# Nanobody substitutions against a Methanothrix plasmid stabilization protein

An isoleucine on a target helix forms a small hydrophobic hub in an otherwise heavily charged site, and the starting nanobody gathers aromatic side chains around it. The target is a plasmid stabilization system protein from Methanothrix, possibly a single domain of it. All structures and binding outcomes here are computed, and none comes from an assay.

Target sequence: MTYTLIILPRAQKYLDELGEDDIKKIGSGIEELKKNPYRSRPLVDIKKLRGFRSPPMYRLRVGRHRLRYFGIGCGIISLRRPKERYT

Starting nanobody: EVQLQASGGGLVQAGGSLRLSCAASGSTYRINYMAWYRQSPGKERELVAKSRGETRTYADSVKGRFTISNDAAKNTVDLQMNSLKPEDTAVYYCNAFAYRVTSESFRTADVWGQGTQVTVSS

Backbone model:
Amino acid sequence: MTYTLIILPRAQKYLDELGEDDIKKIGSGIEELKKNPYRSRPLVDIKKLRGFRSPPMYRLRVGRHRLRYFGIGCGIISLRRPKERYT
Amino acid sequence: EVQLQASGGGLVQAGGSLRLSCAASGSTYRINYMAWYRQSPGKERELVAKSRGETRTYADSVKGRFTISNDAAKNTVDLQMNSLKPEDTAVYYCNAFAYRVTSESFRTADVWGQGTQVTVSS
């Protein structure tokens, strides 16, 4: 099963400000989401977020970045602006 | 794909000024940063200035003399070089890092333009 990638404008603007190493790591993580956006596995740190049901929301962790997304059936991944930890 | 074209080099007297320009073309990629590097004979290529979003970074040797600026309407990044010194003599290269997201893939590109010679005479 293959999932379609949709990145929202706020997440695009966030990516525009990141360093190249972070962008490469986030890109690799997103490519892994297309294989299975639900199951956490080595190097693919996924968590289902509490309090979201229609639709459920998930978070992919990539270093200090957290990408929030939800699946709408099979084939759609919508990304939200990643949460960034303040130092 | 992203292609970069650099221009504006030449010969100038010490204390003079030059403006380099780098134009990006032909791509659905989003530019993350654009940068200028330089390479003098017998030395390794070094970063001169980088522009990412609103952040500007300069090598210590050029701070206060060089200014990097973007023109989104022309899709260019320029390097204004003032108070030039003979040690600024080098081939200058523009560089960009870009990414593209489609429904099918997330891709990145690290792209280099042709060099342009800057020569500063005493």

Numbering is sequential along each chain and follows no antibody scheme. The isoleucine is target I23, and all substitutions are in the nanobody. Each round modifies the template, the best design so far, and is compared with it. Substitutions are carried forward only when the variant becomes the new template.

## 1. K50->N, G53->K and T102->V

In CDR2, K50 has no persistent target contact and G53 grazes target E17. In CDR3, T102 grazes target L5. Predicted binding goes down with these substitutions. K53 packs against E17 and forms a salt bridge with it, while N50 and V102 make no lasting contact. The contacts do not explain the loss, and no single substitution can be blamed.

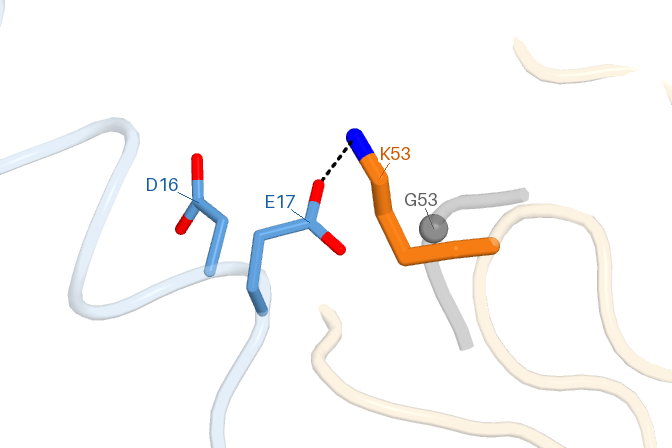
G53->K beside target D16 and E17, with the old side chain gray, the new one orange and target residues blue. Dashes in these pictures mark polar contacts in a single prediction; a bond that most other predictions lack is treated as absent in the text.

## 2. K50->H and F97->W

K50 makes no regular contact with the target, whereas F97 in CDR3 lies against target E20, I23 and K24. The predicted outcome, relative to the template, is a large loss. The variant cannot be placed reliably on the target. Either substitution, or their combination, could be responsible.

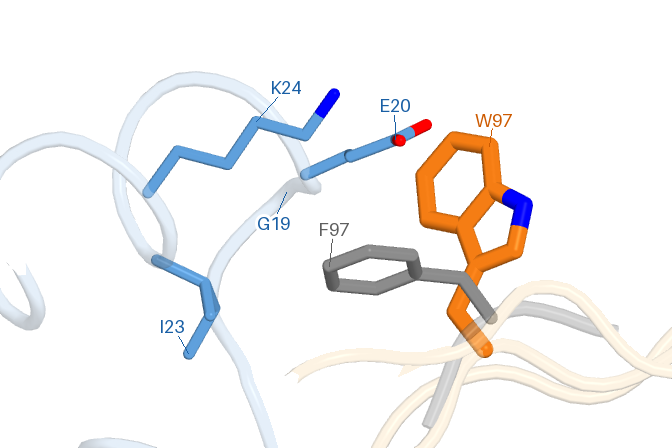
F97->W with target G19, E20, I23 and K24.

## 3. N32->Y and Y33->R

In CDR1, N32 hydrogen-bonds to the target backbone at L15, D16 and L18 and touches I23. Y33 rests on target E20. The pair gives a worse predicted binder, with no dependable binding geometry. A tyrosine may be too bulky to sit where the small amide meets the backbone, although this round cannot separate the substitutions.

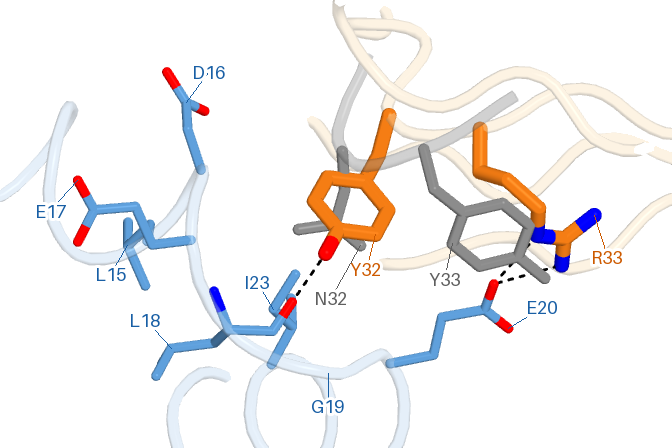
N32->Y and Y33->R with the target stretch from L15 to E20, and I23.

## 4. R30->S

R30 in CDR1 lies against target Q12 and forms a salt bridge with D16. With serine in its place, computed binding falls, and the orientation of the nanobody becomes uncertain. Serine has neither the reach nor the charge to pair with D16, which suggests that this salt bridge helps hold CDR1 in place.

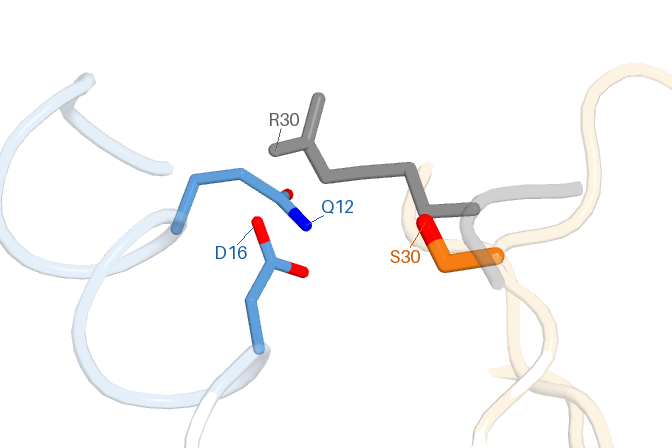
R30->S with target Q12 and D16.

## 5. Y99->L

Y99 in CDR3 packs against target L15 and I23 and hydrogen-bonds to D16 and the Q12 backbone. Against the template, the modelled result is a loss. No trustworthy complex emerges. Leucine keeps hydrophobic character but lacks the flat ring and the hydroxyl, so it probably cannot serve both the nonpolar patch and its polar rim.

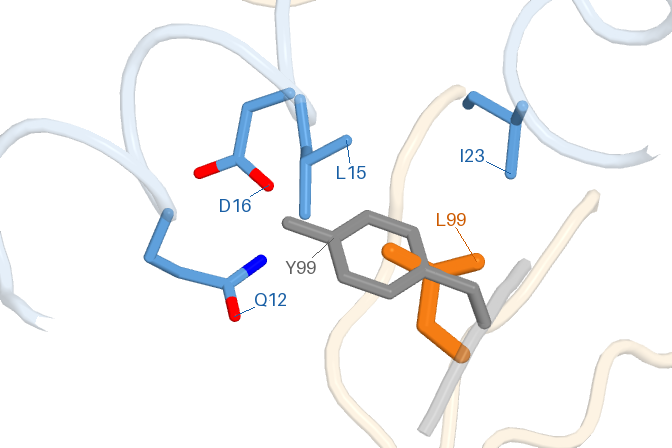
Y99->L with target Q12, L15, D16 and I23.

## 6. N32->W, F97->N and F106->T

N32 binds the target backbone around L15 to L18, and F97 covers E20, I23 and K24. F106 in CDR3 contacts target I7, L15, I23, G27 and I30, and its backbone hydrogen-bonds to E31. Together the substitutions make a far worse predicted binder, whose placement is unresolved. Trading aromatic rings near I23 for small polar groups while enlarging position 32 could disrupt much of the interface at once.

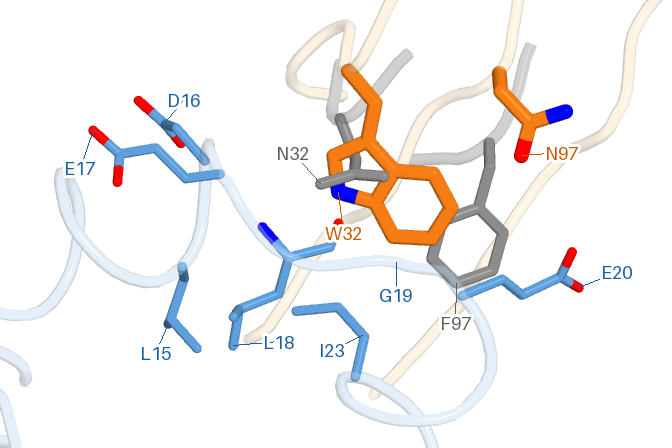
N32->W and F97->N with target L15 to E20, and I23.

## 7. Y33->R

Y33 leans on target E20 without complementing its charge. Predicted binding goes up with arginine, and this variant becomes the template. R33 forms a salt bridge with E20, the likely source of the gain. Because this substitution helps on its own, the loss in round 3 points to N32->Y, alone or in that pairing.

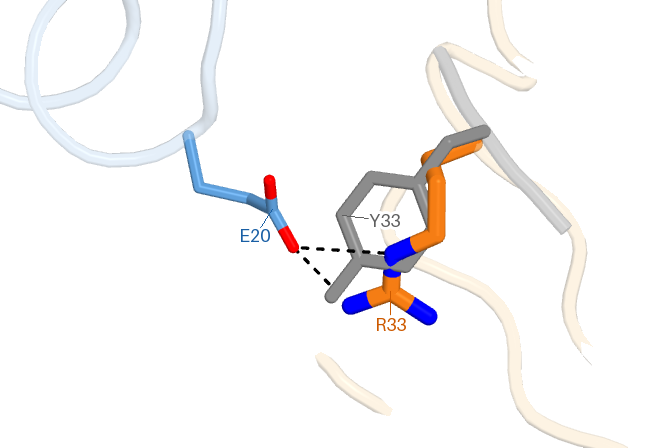
Y33->R with target E20.

## 8. R52->K, F97->W and S105->G

R52 in CDR2 hydrogen-bonds to the target L18 backbone and forms a salt bridge with E20. F97 lies on E20, I23 and K24, and S105 in CDR3 brushes target E31 and K34. The computed outcome relative to the template is a gain, and all three substitutions are carried forward.

W97 keeps the packing and adds a hydrogen bond to E20, which its indole NH can donate and phenylalanine cannot. K52 only skims target L18 and G19, and G105 skims L5, E31 and K34. Elsewhere, R30 now packs on D16. Y99 trades its bond to the Q12 backbone for bonds to the Q12 side chain and D16 backbone, while N32 loses its bonds to L15 and D16.

Tryptophan is a plausible contributor, but its effect is not isolated. Its acceptance here casts suspicion on K50->H in round 2, although the template differs.

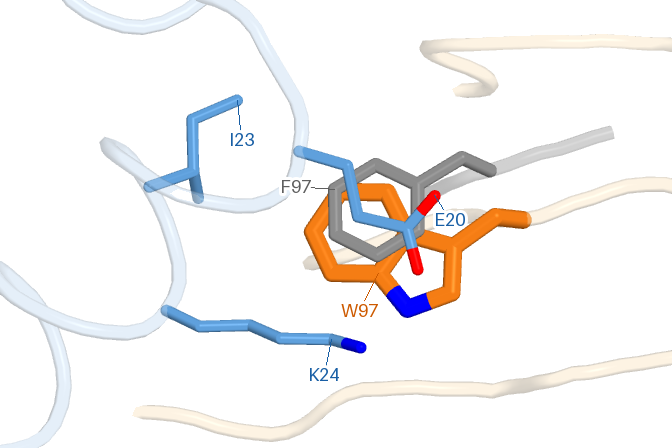
F97->W with target E20, I23 and K24.

## 9. Y99->R

Y99 now hydrogen-bonds to target Q12 and D16 while covering L15 and I23. Arginine yields a much weaker predicted binder, with no well-defined position on the target. A positive charge might seem suited to D16, but a flexible, charged side chain is probably a poor cover for the adjoining hydrophobic surface.

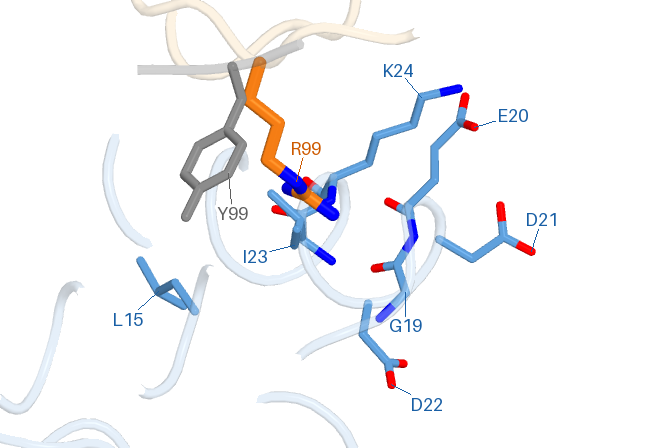
Y99->R, overlaid on the template's pose, with target L15 and G19 to K24.

## 10. T102->V and G105->L

T102 lightly touches target L5, and G105 lightly touches L5, E31 and K34. Modelled binding drops with this pair. V102 only grazes K34, and L105 grazes E31 and K34. N32 regains its bond to the D16 backbone, but W97 loses its bond to E20 and R30 its packing on D16. The new hydrophobic groups find little to bury against and may shift the loop instead.

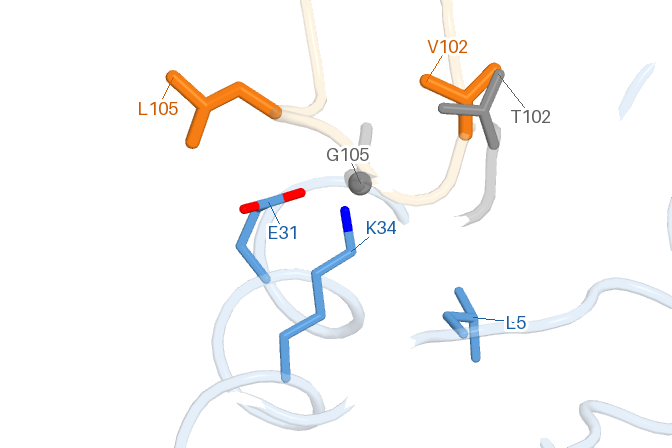
G105->L and T102->V with target L5, E31 and K34.

## 11. W97->R

W97 spans target E20, I23 and K24 and hydrogen-bonds to E20. Compared with the template, the prediction for arginine is a large loss. The complex has no reliable geometry. Arginine could pair with E20, but it would bring a like charge close to K24 and remove the broad ring over I23, which may matter more.

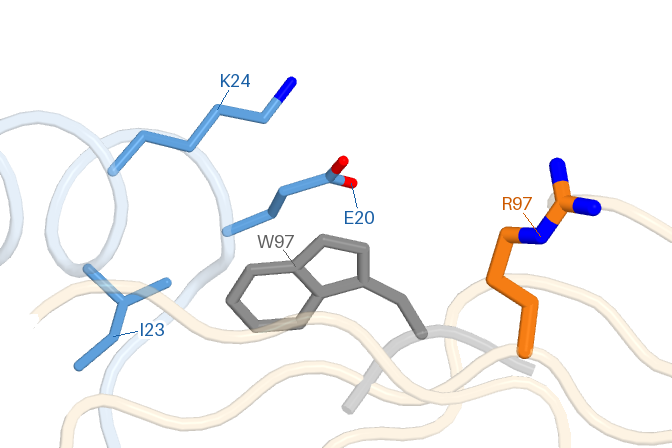
W97->R with target E20, I23 and K24.

## 12. E104->Q

E104 in CDR3 hydrogen-bonds to target K34 through its own backbone. Glutamine gives essentially no change in predicted binding, and the template keeps E104. Q104 makes the same bond. A main-chain contact does not require the carboxylate, which probably explains why the charge is dispensable.

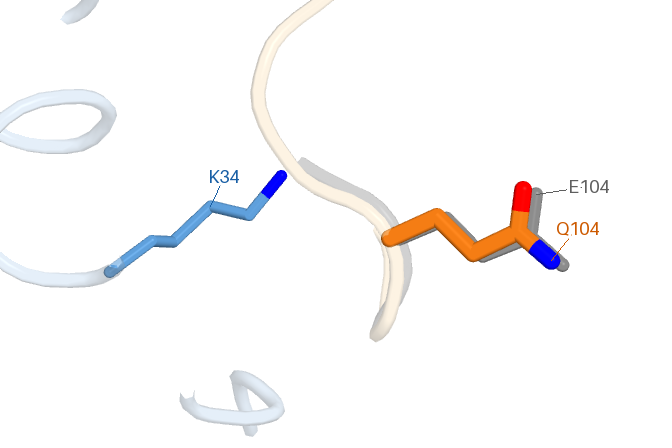
E104->Q with target K34.

## 13. Y99->H

Y99 links the hydrophobic target residues L15 and I23 to the polar Q12 and D16. With histidine, computed binding falls sharply, and no convincing arrangement is found. Histidine is aromatic and can hydrogen-bond, but its shorter, more polar ring probably cannot span the same distance or pack as well.

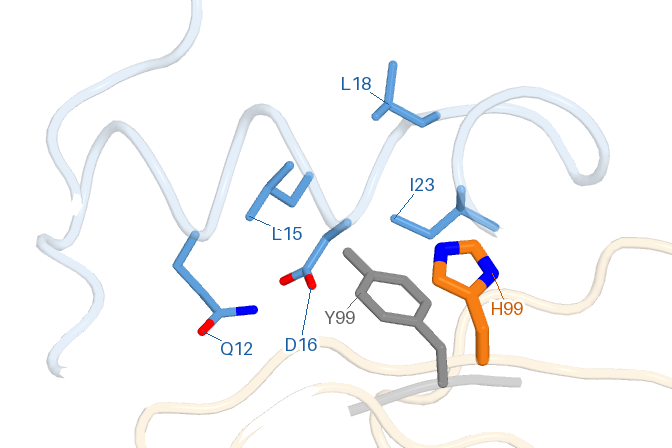
Y99->H with target Q12, L15, D16, L18 and I23.

## 14. Y99->N

The tyrosine ring rests on target L15 and I23, with hydrogen bonds reaching Q12 and D16. The expected outcome for asparagine, against the template, is a large loss. The binding mode is again uncertain. Hydrogen-bonding ability alone appears insufficient without the length and nonpolar surface of the ring.

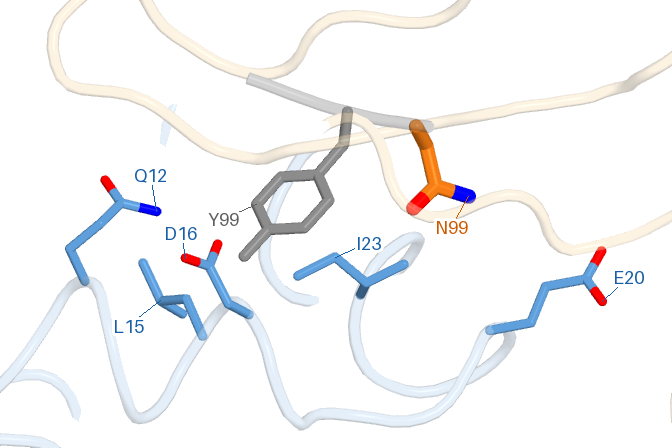
Y99->N with target Q12, L15, D16, E20 and I23.

## 15. G53->K and T102->F

G53 has no sustained target contact in this template, and T102 brushes target L5. The pair produces a better predicted binder and becomes the new template. K53 packs against target E17, this time without a salt bridge, while F102 still only brushes L5. Lysine beside an acidic residue is a reasonable source of the gain, but K53 also appears in the loss of round 1, and phenylalanine could act through loop shape.

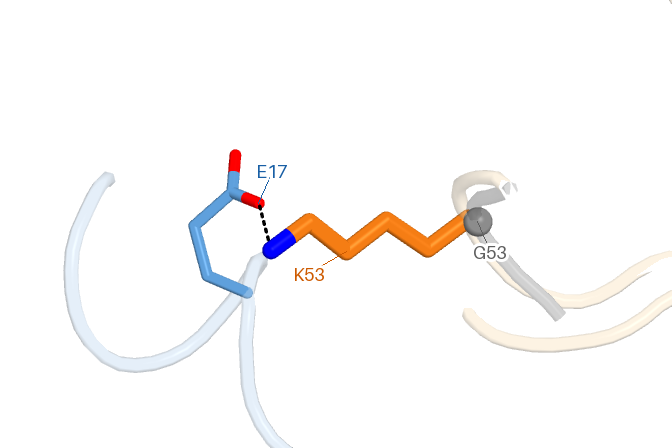
G53->K with target E17.

## 16. N32->D and S103->K

N32 hydrogen-bonds to the target L18 backbone, and S103 in CDR3 pairs backbone to backbone with L5 on a target strand. Predicted binding goes down steeply, leaving no credible complex. Aspartate lacks the amide hydrogen-bond donor and adds negative charge near target D16 and E20. Lysine might also disturb the strand pairing, so the cause remains open.

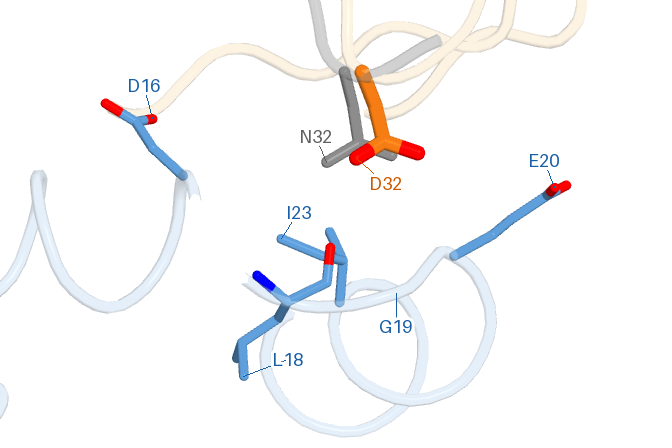
N32->D with target D16, L18, G19, E20 and I23.

## 17. K53->S and Y99->F

K53 lies against target E17, and Y99 bonds to Q12 and D16 while packing on L15 and I23. Relative to the template, the computed result is a loss. S53 makes no lasting contact. F99 packs on L15, D16 and I23 but forms none of the tyrosine's hydrogen bonds. Unlike the other replacements at position 99, it leaves a defined complex, suggesting that the ring seats the loop. The lost hydroxyl and the lost E17 contact may each contribute to the decline.

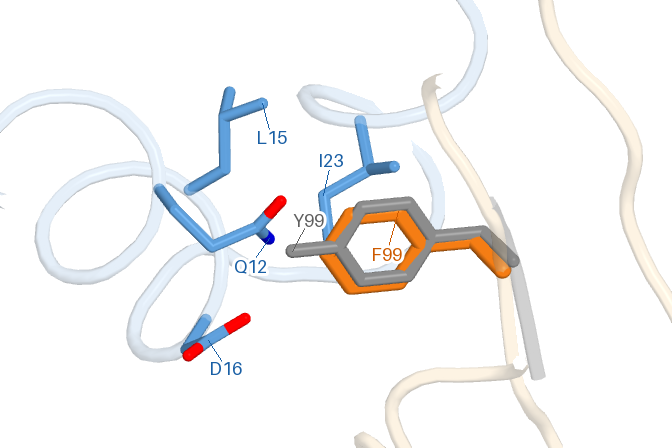
Y99->F with target Q12, L15, D16 and I23.

## 18. F106->Y

In this template, F106 packs on target I23, K24, G27 and E31, with its backbone bonded to E31. Tyrosine makes a far worse predicted binder. Y106 keeps the backbone bond and the contacts with G27 and E31 but loses those with I23 and K24. The ring lies close against the helix where G27 leaves room, and the added hydroxyl probably cannot fit without displacing it.

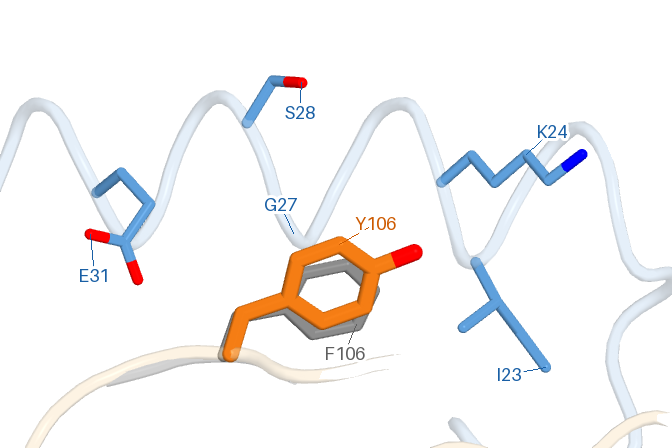
F106->Y with target I23, K24, G27, S28 and E31.

## 19. F102->T and G105->S

F102 grazes target L5, and G105 grazes L5, E31 and K34. With both starting residues restored, modelled binding declines. S105 brushes E31 and K34, and the backbones of T102 and S103 bond to K34 in place of E104. N32 and K52 gain bonds to the target backbone at D16 and L18, respectively. However, S103 loses its pairing with L5 and V101 its packing on target I30. Positions 102 and 105 may therefore shape CDR3 despite touching little themselves, although their effects are not separated.

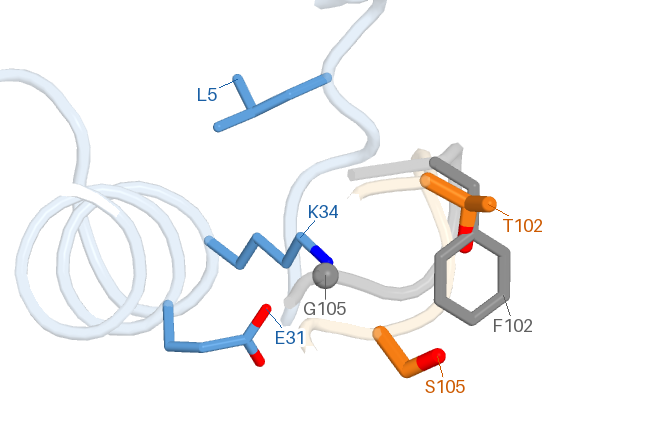
G105->S and F102->T with target L5, E31 and K34.

## The final design

The best design overall is the template from round 15, carrying Y33->R, R52->K, G53->K, F97->W, T102->F and S105->G. It is predicted to bind far better than the starting nanobody, and its interface is modelled with confidence.

Final sequence: EVQLQASGGGLVQAGGSLRLSCAASGSTYRINRMAWYRQSPGKERELVAKSKKETRTYADSVKGRFTISNDAAKNTVDLQMNSLKPEDTAVYYCNAWAYRVFSEGFRTADVWGQGTQVTVSS

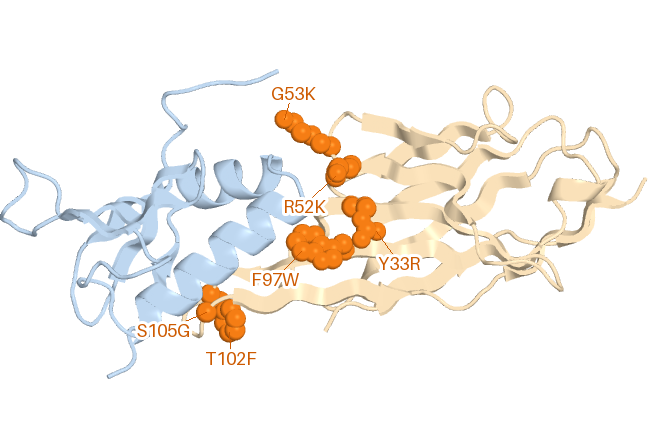
The whole final complex, with the target pale blue, the nanobody pale orange and side chains that differ from the start as orange spheres.

## What the target favors

The predictions favor aromatic side chains around target I23, each suited to its surroundings. Tryptophan at nanobody position 97 covers I23 and K24 while bonding to E20. Tyrosine at 99 covers L15 and I23 and reaches Q12 and D16. Phenylalanine at 106 fits against the helix at G27.

Around this core, they favor basic residues facing the target's acids. The evidence is clearest for R30 with D16 and R33 with E20. The final model also places K53 against E17 and R107 in a salt bridge with E31, though neither is tested alone. Asparagine at 32 suits the target backbone at L18.

At the tip of CDR3, shape appears to matter more than direct side-chain contact. The favored loop, with F102 and G105, lets V101 pack on target I7 and I30, S103 pair with L5, and the E104 backbone meet K34. Glutamine serves about equally well at 104.

The predictions argue against arginine at 97, charged or smaller residues at 99, a hydroxyl on the ring at 106, and serine at 30. Bulky or acidic residues at 32, replacements of K50, and valine at 102 also warrant caution, though they are tested only alongside other substitutions.